Client: The target is PhoB, the two-component phosphate regulon response regulator from Thermosporothrix.

Target sequence: MTSIRQNEEGNPKQKTVLVIEDDTCNAEMLTLMLQQETPYSVISLTEDLEPTYLIRRVREIDPALLLLDYRLPRTTGLELYDRLQAIQELQHIPTIVITAGIERDQQEELEKRKIPLIYKPFEMDDFLRSIEEIIE

Starting minibinder: SIAEFIKKLIKALKNTEFSEFAGWFEALLEEEDDEVLEELFDEYIEEAKEENPRLYRYLKELKKIAENQ

Here is the predicted structure of the unmutated complex.
């Protein structure tokens, strides 16, 4: 009971990966992969994916890494990233975009921002390595 | 239902290196009896253990989560 009663900032902080993905089963699969293969805590957002709500949740969670699907119901991963970067307190959060495919100009915009891009389907060990390299 | 879970699982598998296993589970959906379908699904999970132990662990946990819903 000793250290566990500290607030989450007072305990050895477990790093959190935030997944923003509208497909619930895909989000659950990613969550399990990360939970079983890494020491990270995982939160996924799959419903009510309005951009203002998402920004508020990112602020509240303050994740060590943000995993964004590029295509979301009401925005794109790039647009959401740009809105997050406009908020100074959120600029430190590293982001990886995951996609089944994007247009060349969209890929160039991600490259300009130095946002790592992971294509589906992906190899699990390559995916995990990418995440660990960014969070560490 | 088990059939709905399997359909969603197939979609998720196609996003990863496990996409070849999606075909295994697609064939199962021809079975109309949910109890028989679940039994066959469990057998396919156990067969995945030899092919891909990592996938096996994910499948067992995903099924457990689905059963608790």
């Amino acid at each position: 009971m000793t250290s566990i009663r500290q607030n989450e900032e007072g305990n050895p902080k477990q790093k959190t990966v935030l997944v923003i993905e509208d497909d619930t089963c895909n989000a659950e699969m990613l969550t399990l992969m990360l939970q079983q293969e890494t020491p990270y805590s995982v939160i996924s957002l799959t419903e009510d994916l309005e951009p203002t709500y998402l920004i508020r949740r990112v602020r509240e969670i303050d994740p060590a890494l943000l995993l964004l699907d590029y295509r979301l119901p009401r925005t794109t991963g790039l647009e959401l990233y740009d809105r997050l970067q406009a908020i100074q307190e959120l600029q430190h959060i590293p982001t990886i975009v995951i996609t089944a495919g994007i247009e060349r100009d969209q890929q160039e915009e991600l490259e300009k921002r130095k946002i790592p891009l992971i294509y589906k389907p992906f190899e699990m060990d390559d995916f995990l390595r990418s995440i660990e390299e960014i969070i560490e | 239902s088990i059939a709905e879970f399997i359909k969603k699982l197939i979609k998720a598998l196609k996003n990863t290196e496990f996409s070849e296993f999606a075909g295994w589970f697609e064939a199962l959906l021809e079975e109309e009896d949910d109890e028989v379908l679940e039994e066959l699904f469990d057998e396919y999970i156990e067969e995945a253990k030899e092919e891909n132990p990592r996938l096996y662990r994910y499948l067992k946990e995903l099924k457990k989560i689905a059963e608790n819903q």

Consultant: Every structure and binding effect here is computed, not measured.

Client: Round one is F18Q+Y58H+I65F. The binder's loop residue F18 touches target M29. In its fourth helix, Y58 contacts target M33 and Q36 and hydrogen-bonds to E37, while I65 meets E28 and L32. Does predicted binding go down?

Consultant: Yes, it drops sharply, and no reliable complex emerges. Disturbed hydrophobic packing is plausible, but no single mutation can be blamed. The start remains the reference.

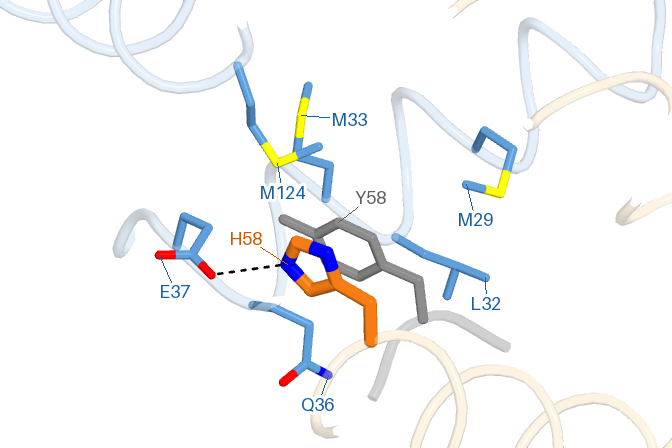
Y58H near target M33, Q36 and E37, with the old side chain gray, the new one orange and target residues blue. These views use one predicted model apiece and draw its polar contacts as dashes; a bond that most other predictions lack is treated as absent in the text.

Client: Next is E17N+E61R+L62F. Binder loop residue E17 makes backbone hydrogen bonds with target F122 and M124, and lies against M124 and the like-charged E123. In helix four, E61 touches target L32, and L62 touches E28, M29 and L32. How does recognition change?

Consultant: It is predicted to worsen. With no dependable placement of the binder, the cause stays open.

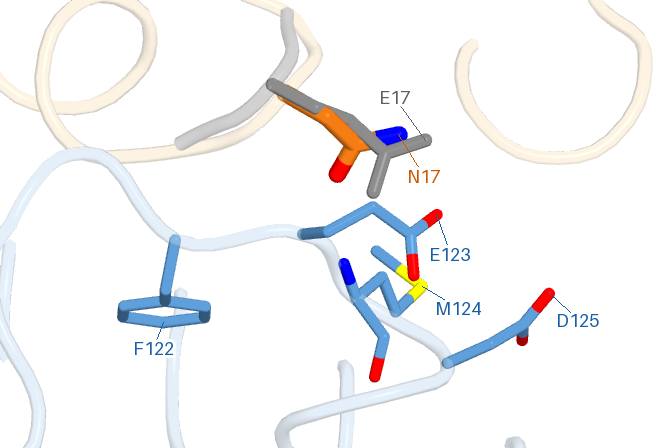
E17N beside target F122, E123 and M124.

Client: Summarise the consequence of E17L alone, at that same loop position.

Consultant: Reduced predicted binding, with an uncertain pose. Removing the negative charge near target E123 is apparently not enough, at least with leucine in this loop.

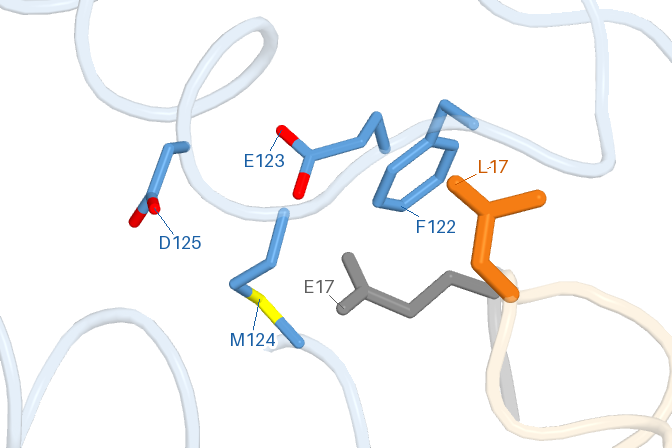
E17L beside target F122, E123 and M124.

Client: Tighter or looser after E17D, which shortens that side chain?

Consultant: Tighter, in the prediction, so it becomes the reference. Aspartate keeps both backbone hydrogen bonds and stays near target E123, but stops packing against M124. The shorter acid may suit the loop's shape, though the contacts don't explain the gain.

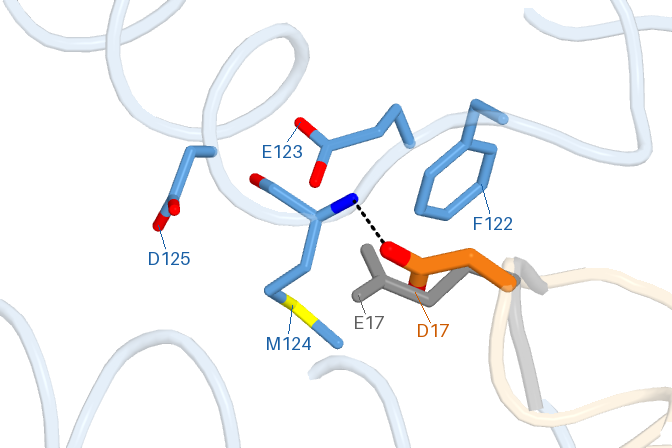
E17D beside target F122, E123 and M124.

Client: In the binder's first helix, K8 touches target C25. In the fourth, R54 forms salt bridges with target E37 and D125 and rests on M124. Does K8E+R54K weaken or strengthen the association?

Consultant: It is expected to weaken it. Binder E8 still touches C25 but brings negative charge near target D23. K54 keeps the E37 bridge and loses D125 and M124, perhaps because lysine lacks arginine's broad charged tip. Either mutation could be responsible.

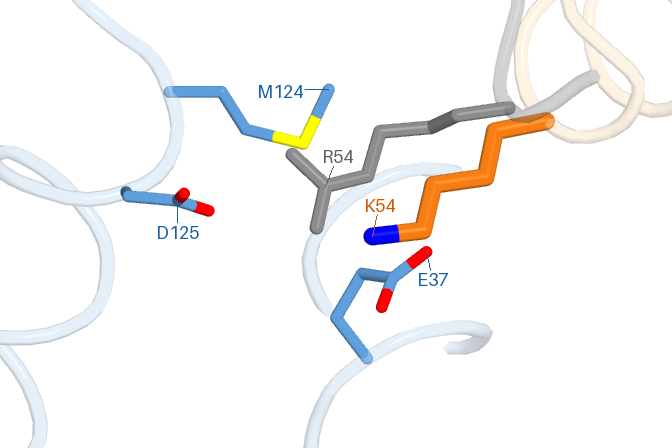
R54K with target E37, M124 and D125.

Client: Binder D17 holds the target backbone, and Y58 now contacts target M29, L32, M33 and Q36 and bonds to E37. Your verdict on D17Y+Y58W?

Consultant: Much looser, as modelled, and without a trustworthy pose. Both replacements are bulkier, so crowding is possible, but their effects can't be separated.

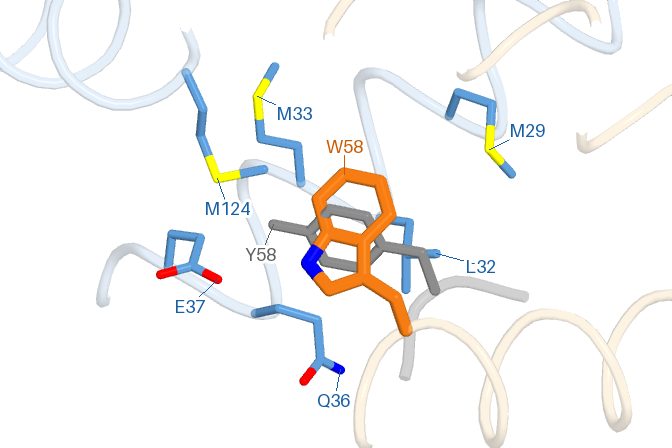
Y58W among target M29, L32, M33, Q36 and E37.

Client: In helix four, binder R57 hydrogen-bonds to target Q36 and pairs with E37, while L62 lies against E28, M29 and L32. If I introduce R57E+L62I, does binding go down?

Consultant: Yes, predicted binding falls, and the new contacts are unclear. An acid facing target E37 could turn attraction into repulsion, though L62I may also contribute.

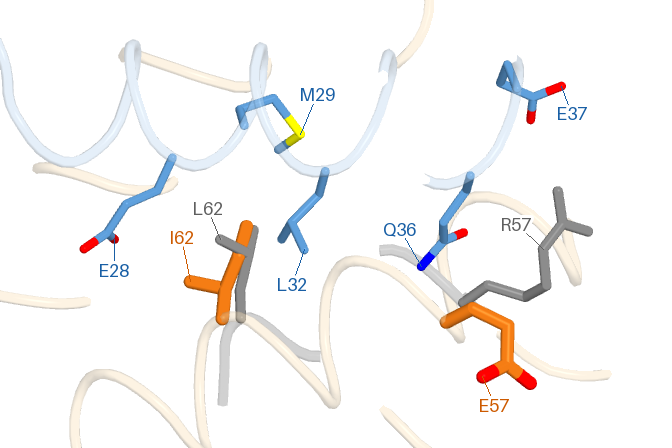
R57E+L62I near target E28, M29, L32, Q36 and E37.

Client: Binder N15, ending helix one, hydrogen-bonds to target N26, touches K120 and pairs backbones with F122. How does N15E+L62I alter recognition?

Consultant: Computed recognition worsens, leaving no credible pose. Glutamate's side chain can't donate hydrogen bonds as an amide does, which might matter, but L62I again confounds the comparison.

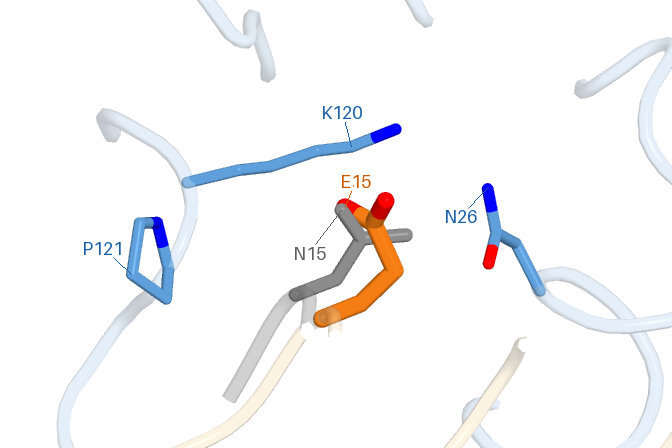
N15E near target N26, K120 and P121.

Client: Summarise Y58I, which replaces the binder tyrosine spanning target M29, L32, M33, Q36 and E37.

Consultant: Essentially unaltered predicted binding, so the reference stays. Isoleucine keeps M29, L32 and M33 but loses Q36 and the E37 hydrogen bond, while binder A12 gains contact with target N26. Hydrophobic coverage seems to matter more here than the hydroxyl.

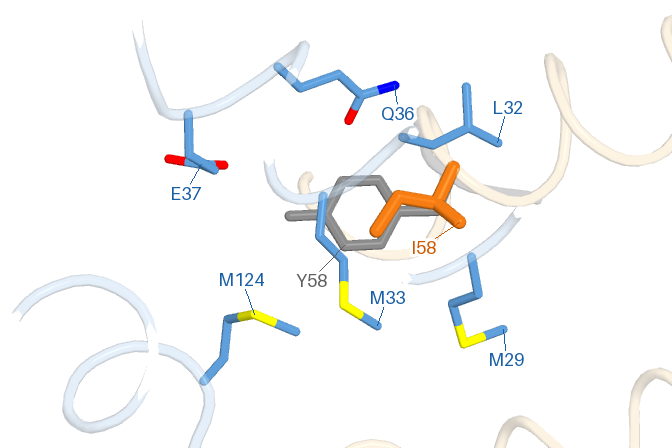
Y58I among target M29, L32, M33, Q36 and E37.

Client: Binder loop residue T16 touches target F122, D17 bonds to the F122 and M124 backbone, and R54 bridges E37 and D125. Tighter or looser after T16M+D17L+R54F?

Consultant: Far looser, by prediction, with no settled arrangement. Phenylalanine can't make the arginine's salt bridges, a plausible cost, but the loop mutations may share the blame.

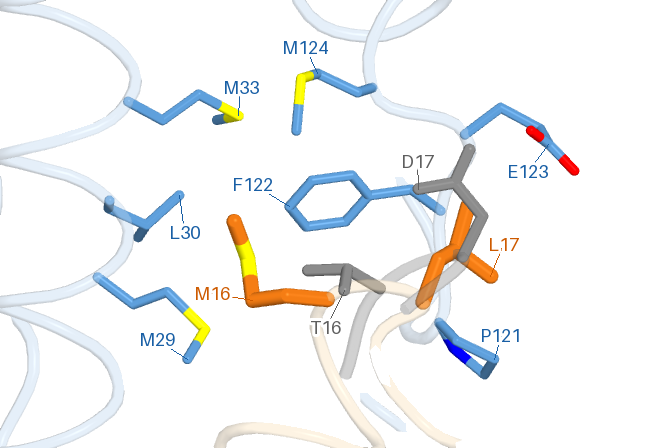
T16M+D17L near target M33, F122, E123 and M124.

Client: In helix one, binder K11 forms a salt bridge with target D23, and A12 sits against C25 and M29. Does K11I+A12I weaken or strengthen the association?

Consultant: The prediction is that it weakens it, and the pose is unreliable. Losing the charge could hurt, as could squeezing a branched side chain into alanine's space.

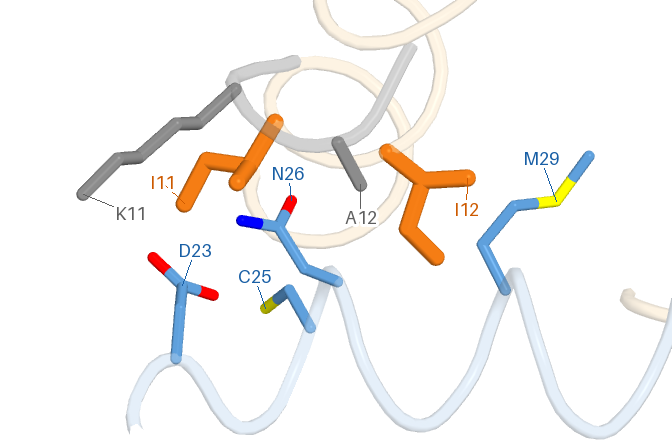
K11I+A12I near target D23, C25, N26 and M29.

Client: Give a verdict on L62I alone, where the binder's leucine meets target E28, M29 and L32.

Consultant: Predicted to be looser. Isoleucine retains M29 and L32 but loses E28. Branching nearer the backbone probably fits this helical position less well. That also means the earlier losses involving L62I can't be pinned on R57E or N15E.

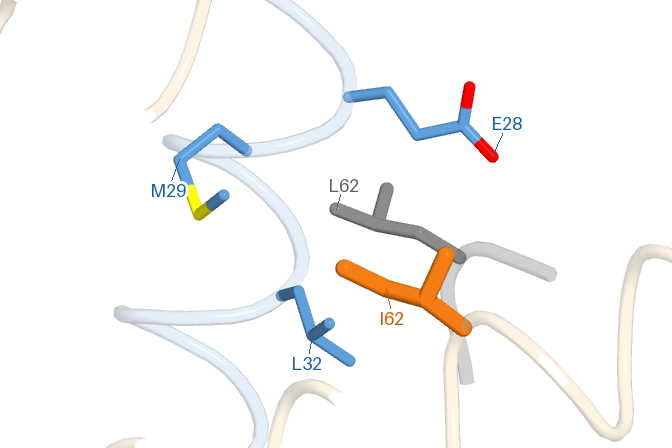
L62I against target E28, M29 and L32.

Client: Binder D17 bonds to the target backbone, neighbouring F18 now touches target M124, and L62 meets E28, M29 and L32. Does binding go down with D17V+F18Y+L62M?

Consultant: Yes, it is computed to drop. No convincing complex is available to show which mutation matters.

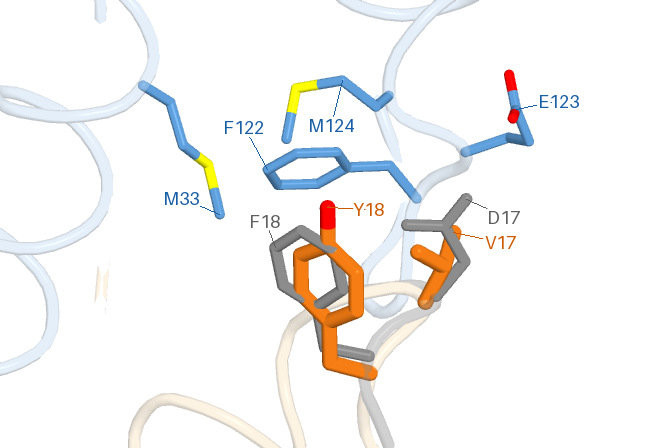
D17V+F18Y near target M33, F122, E123 and M124.

Client: Binder A12 touches target C25 and M29, D17 lies by E123, and I65 now touches only L32. How does A12V+D17E+I65L affect recognition?

Consultant: Modelled recognition worsens, with the binder's position in doubt. Restoring glutamate undoes an earlier gain, and valine may crowd the first helix against the target, but neither effect is isolated here.

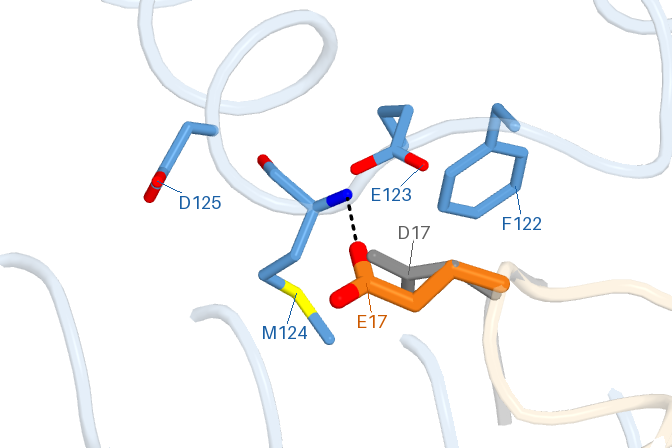
D17E beside target F122, E123 and M124.

Client: Binder T16 touches only target F122, D17 bonds to the F122 and M124 backbone, and Y44, in helix three, has no consistent target contact. Summarise T16F+D17L+Y44L.

Consultant: Greatly enhanced predicted binding, making this the new reference. Binder F16 reaches target M29, M33, F122 and M124. L17 touches P121 and E123, keeping the F122 backbone bond but not the one to M124. L44 still makes no lasting contact.

Elsewhere, binder F5 and L9 gain target C25 and A12 gains N26, while K11 loses its salt bridge and L62 leaves E28 and L32.

The aromatic ring probably fills a hydrophobic patch that threonine left largely uncovered, although no variant isolates it. Leucine at binder position 17 fared poorly before, so its value appears to depend on the accompanying mutations.

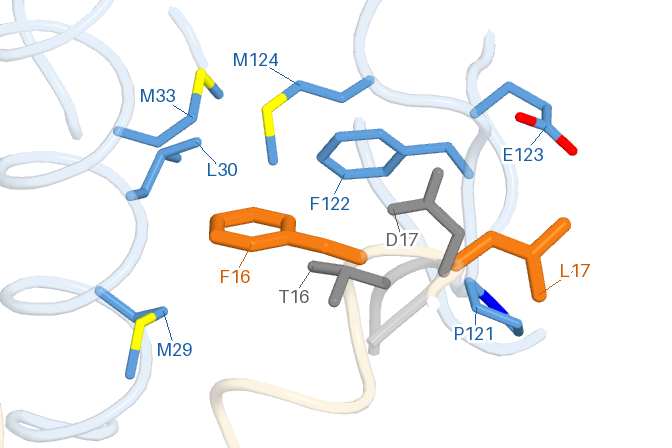
T16F+D17L among target M29, M33, P121, F122, E123 and M124.

Client: Binder N15 hydrogen-bonds to target N26 and the F122 backbone and touches K120, while I65 now rests on E28. Tighter or looser after N15Q+I65M?

Consultant: Tighter, as predicted, and both mutations are kept. Binder Q15 hydrogen-bonds to target K120 and the N26 backbone while retaining the F122 pairing. M65 stays on E28, F16 adds target L30, and F5 leaves C25. The longer amide may reach its partners more easily, though methionine could contribute too.

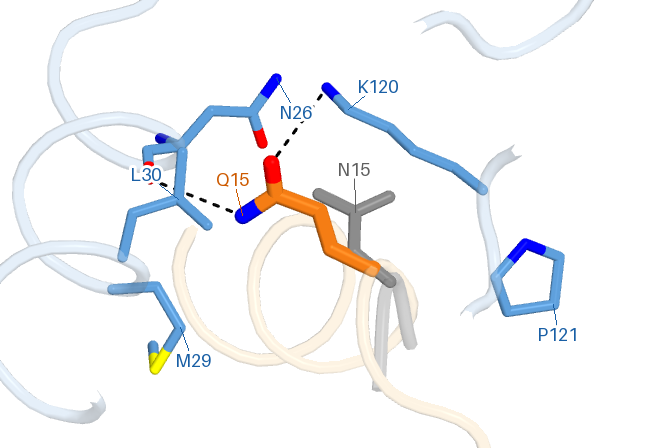
N15Q near target N26, M29, L30 and K120.

Client: Which design is best overall?

Consultant: That last one, carrying N15Q+T16F+E17L+Y44L+I65M. Its predicted binding is far better than the start's, and its interface is confidently modelled.

Final sequence: SIAEFIKKLIKALKQFLFSEFAGWFEALLEEEDDEVLEELFDELIEEAKEENPRLYRYLKELKKMAENQ

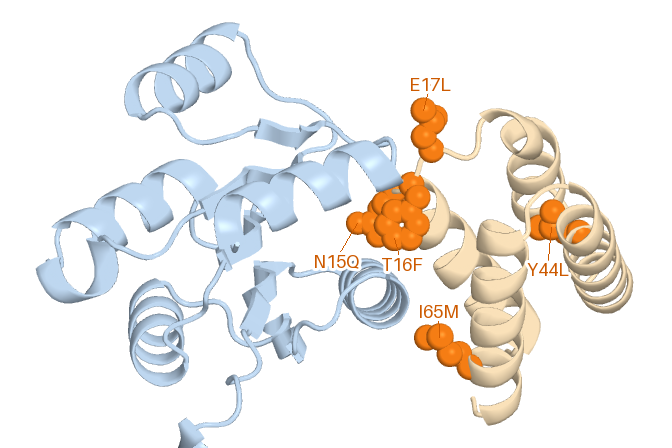
The final complex, with the target pale blue, the binder pale orange and side chains differing from the start as orange spheres.

Client: What does this target want from a binder?

Consultant: The predictions favor covering the hydrophobic patch of target M29, L30, M33, F122 and M124. In the best design, an aromatic ring at binder position 16 does this, flanked by an amide at 15 and leucine at 17, both pairing backbones with target F122.

Along the target's helix, they favor a small residue at binder position 12, leucine at 62, and hydrophobic coverage at 58, where tyrosine and isoleucine perform similarly. Arginines at binder 54 and 57 complement target E37, with R54 also reaching D125.

They disfavor isoleucine at binder 62, and leucine at 17 in the otherwise unchanged start. Less certainly, because the mutations came in groups, they argue against acids facing target D23 or E37, replacing binder R54, and enlarging binder A12 or Y58.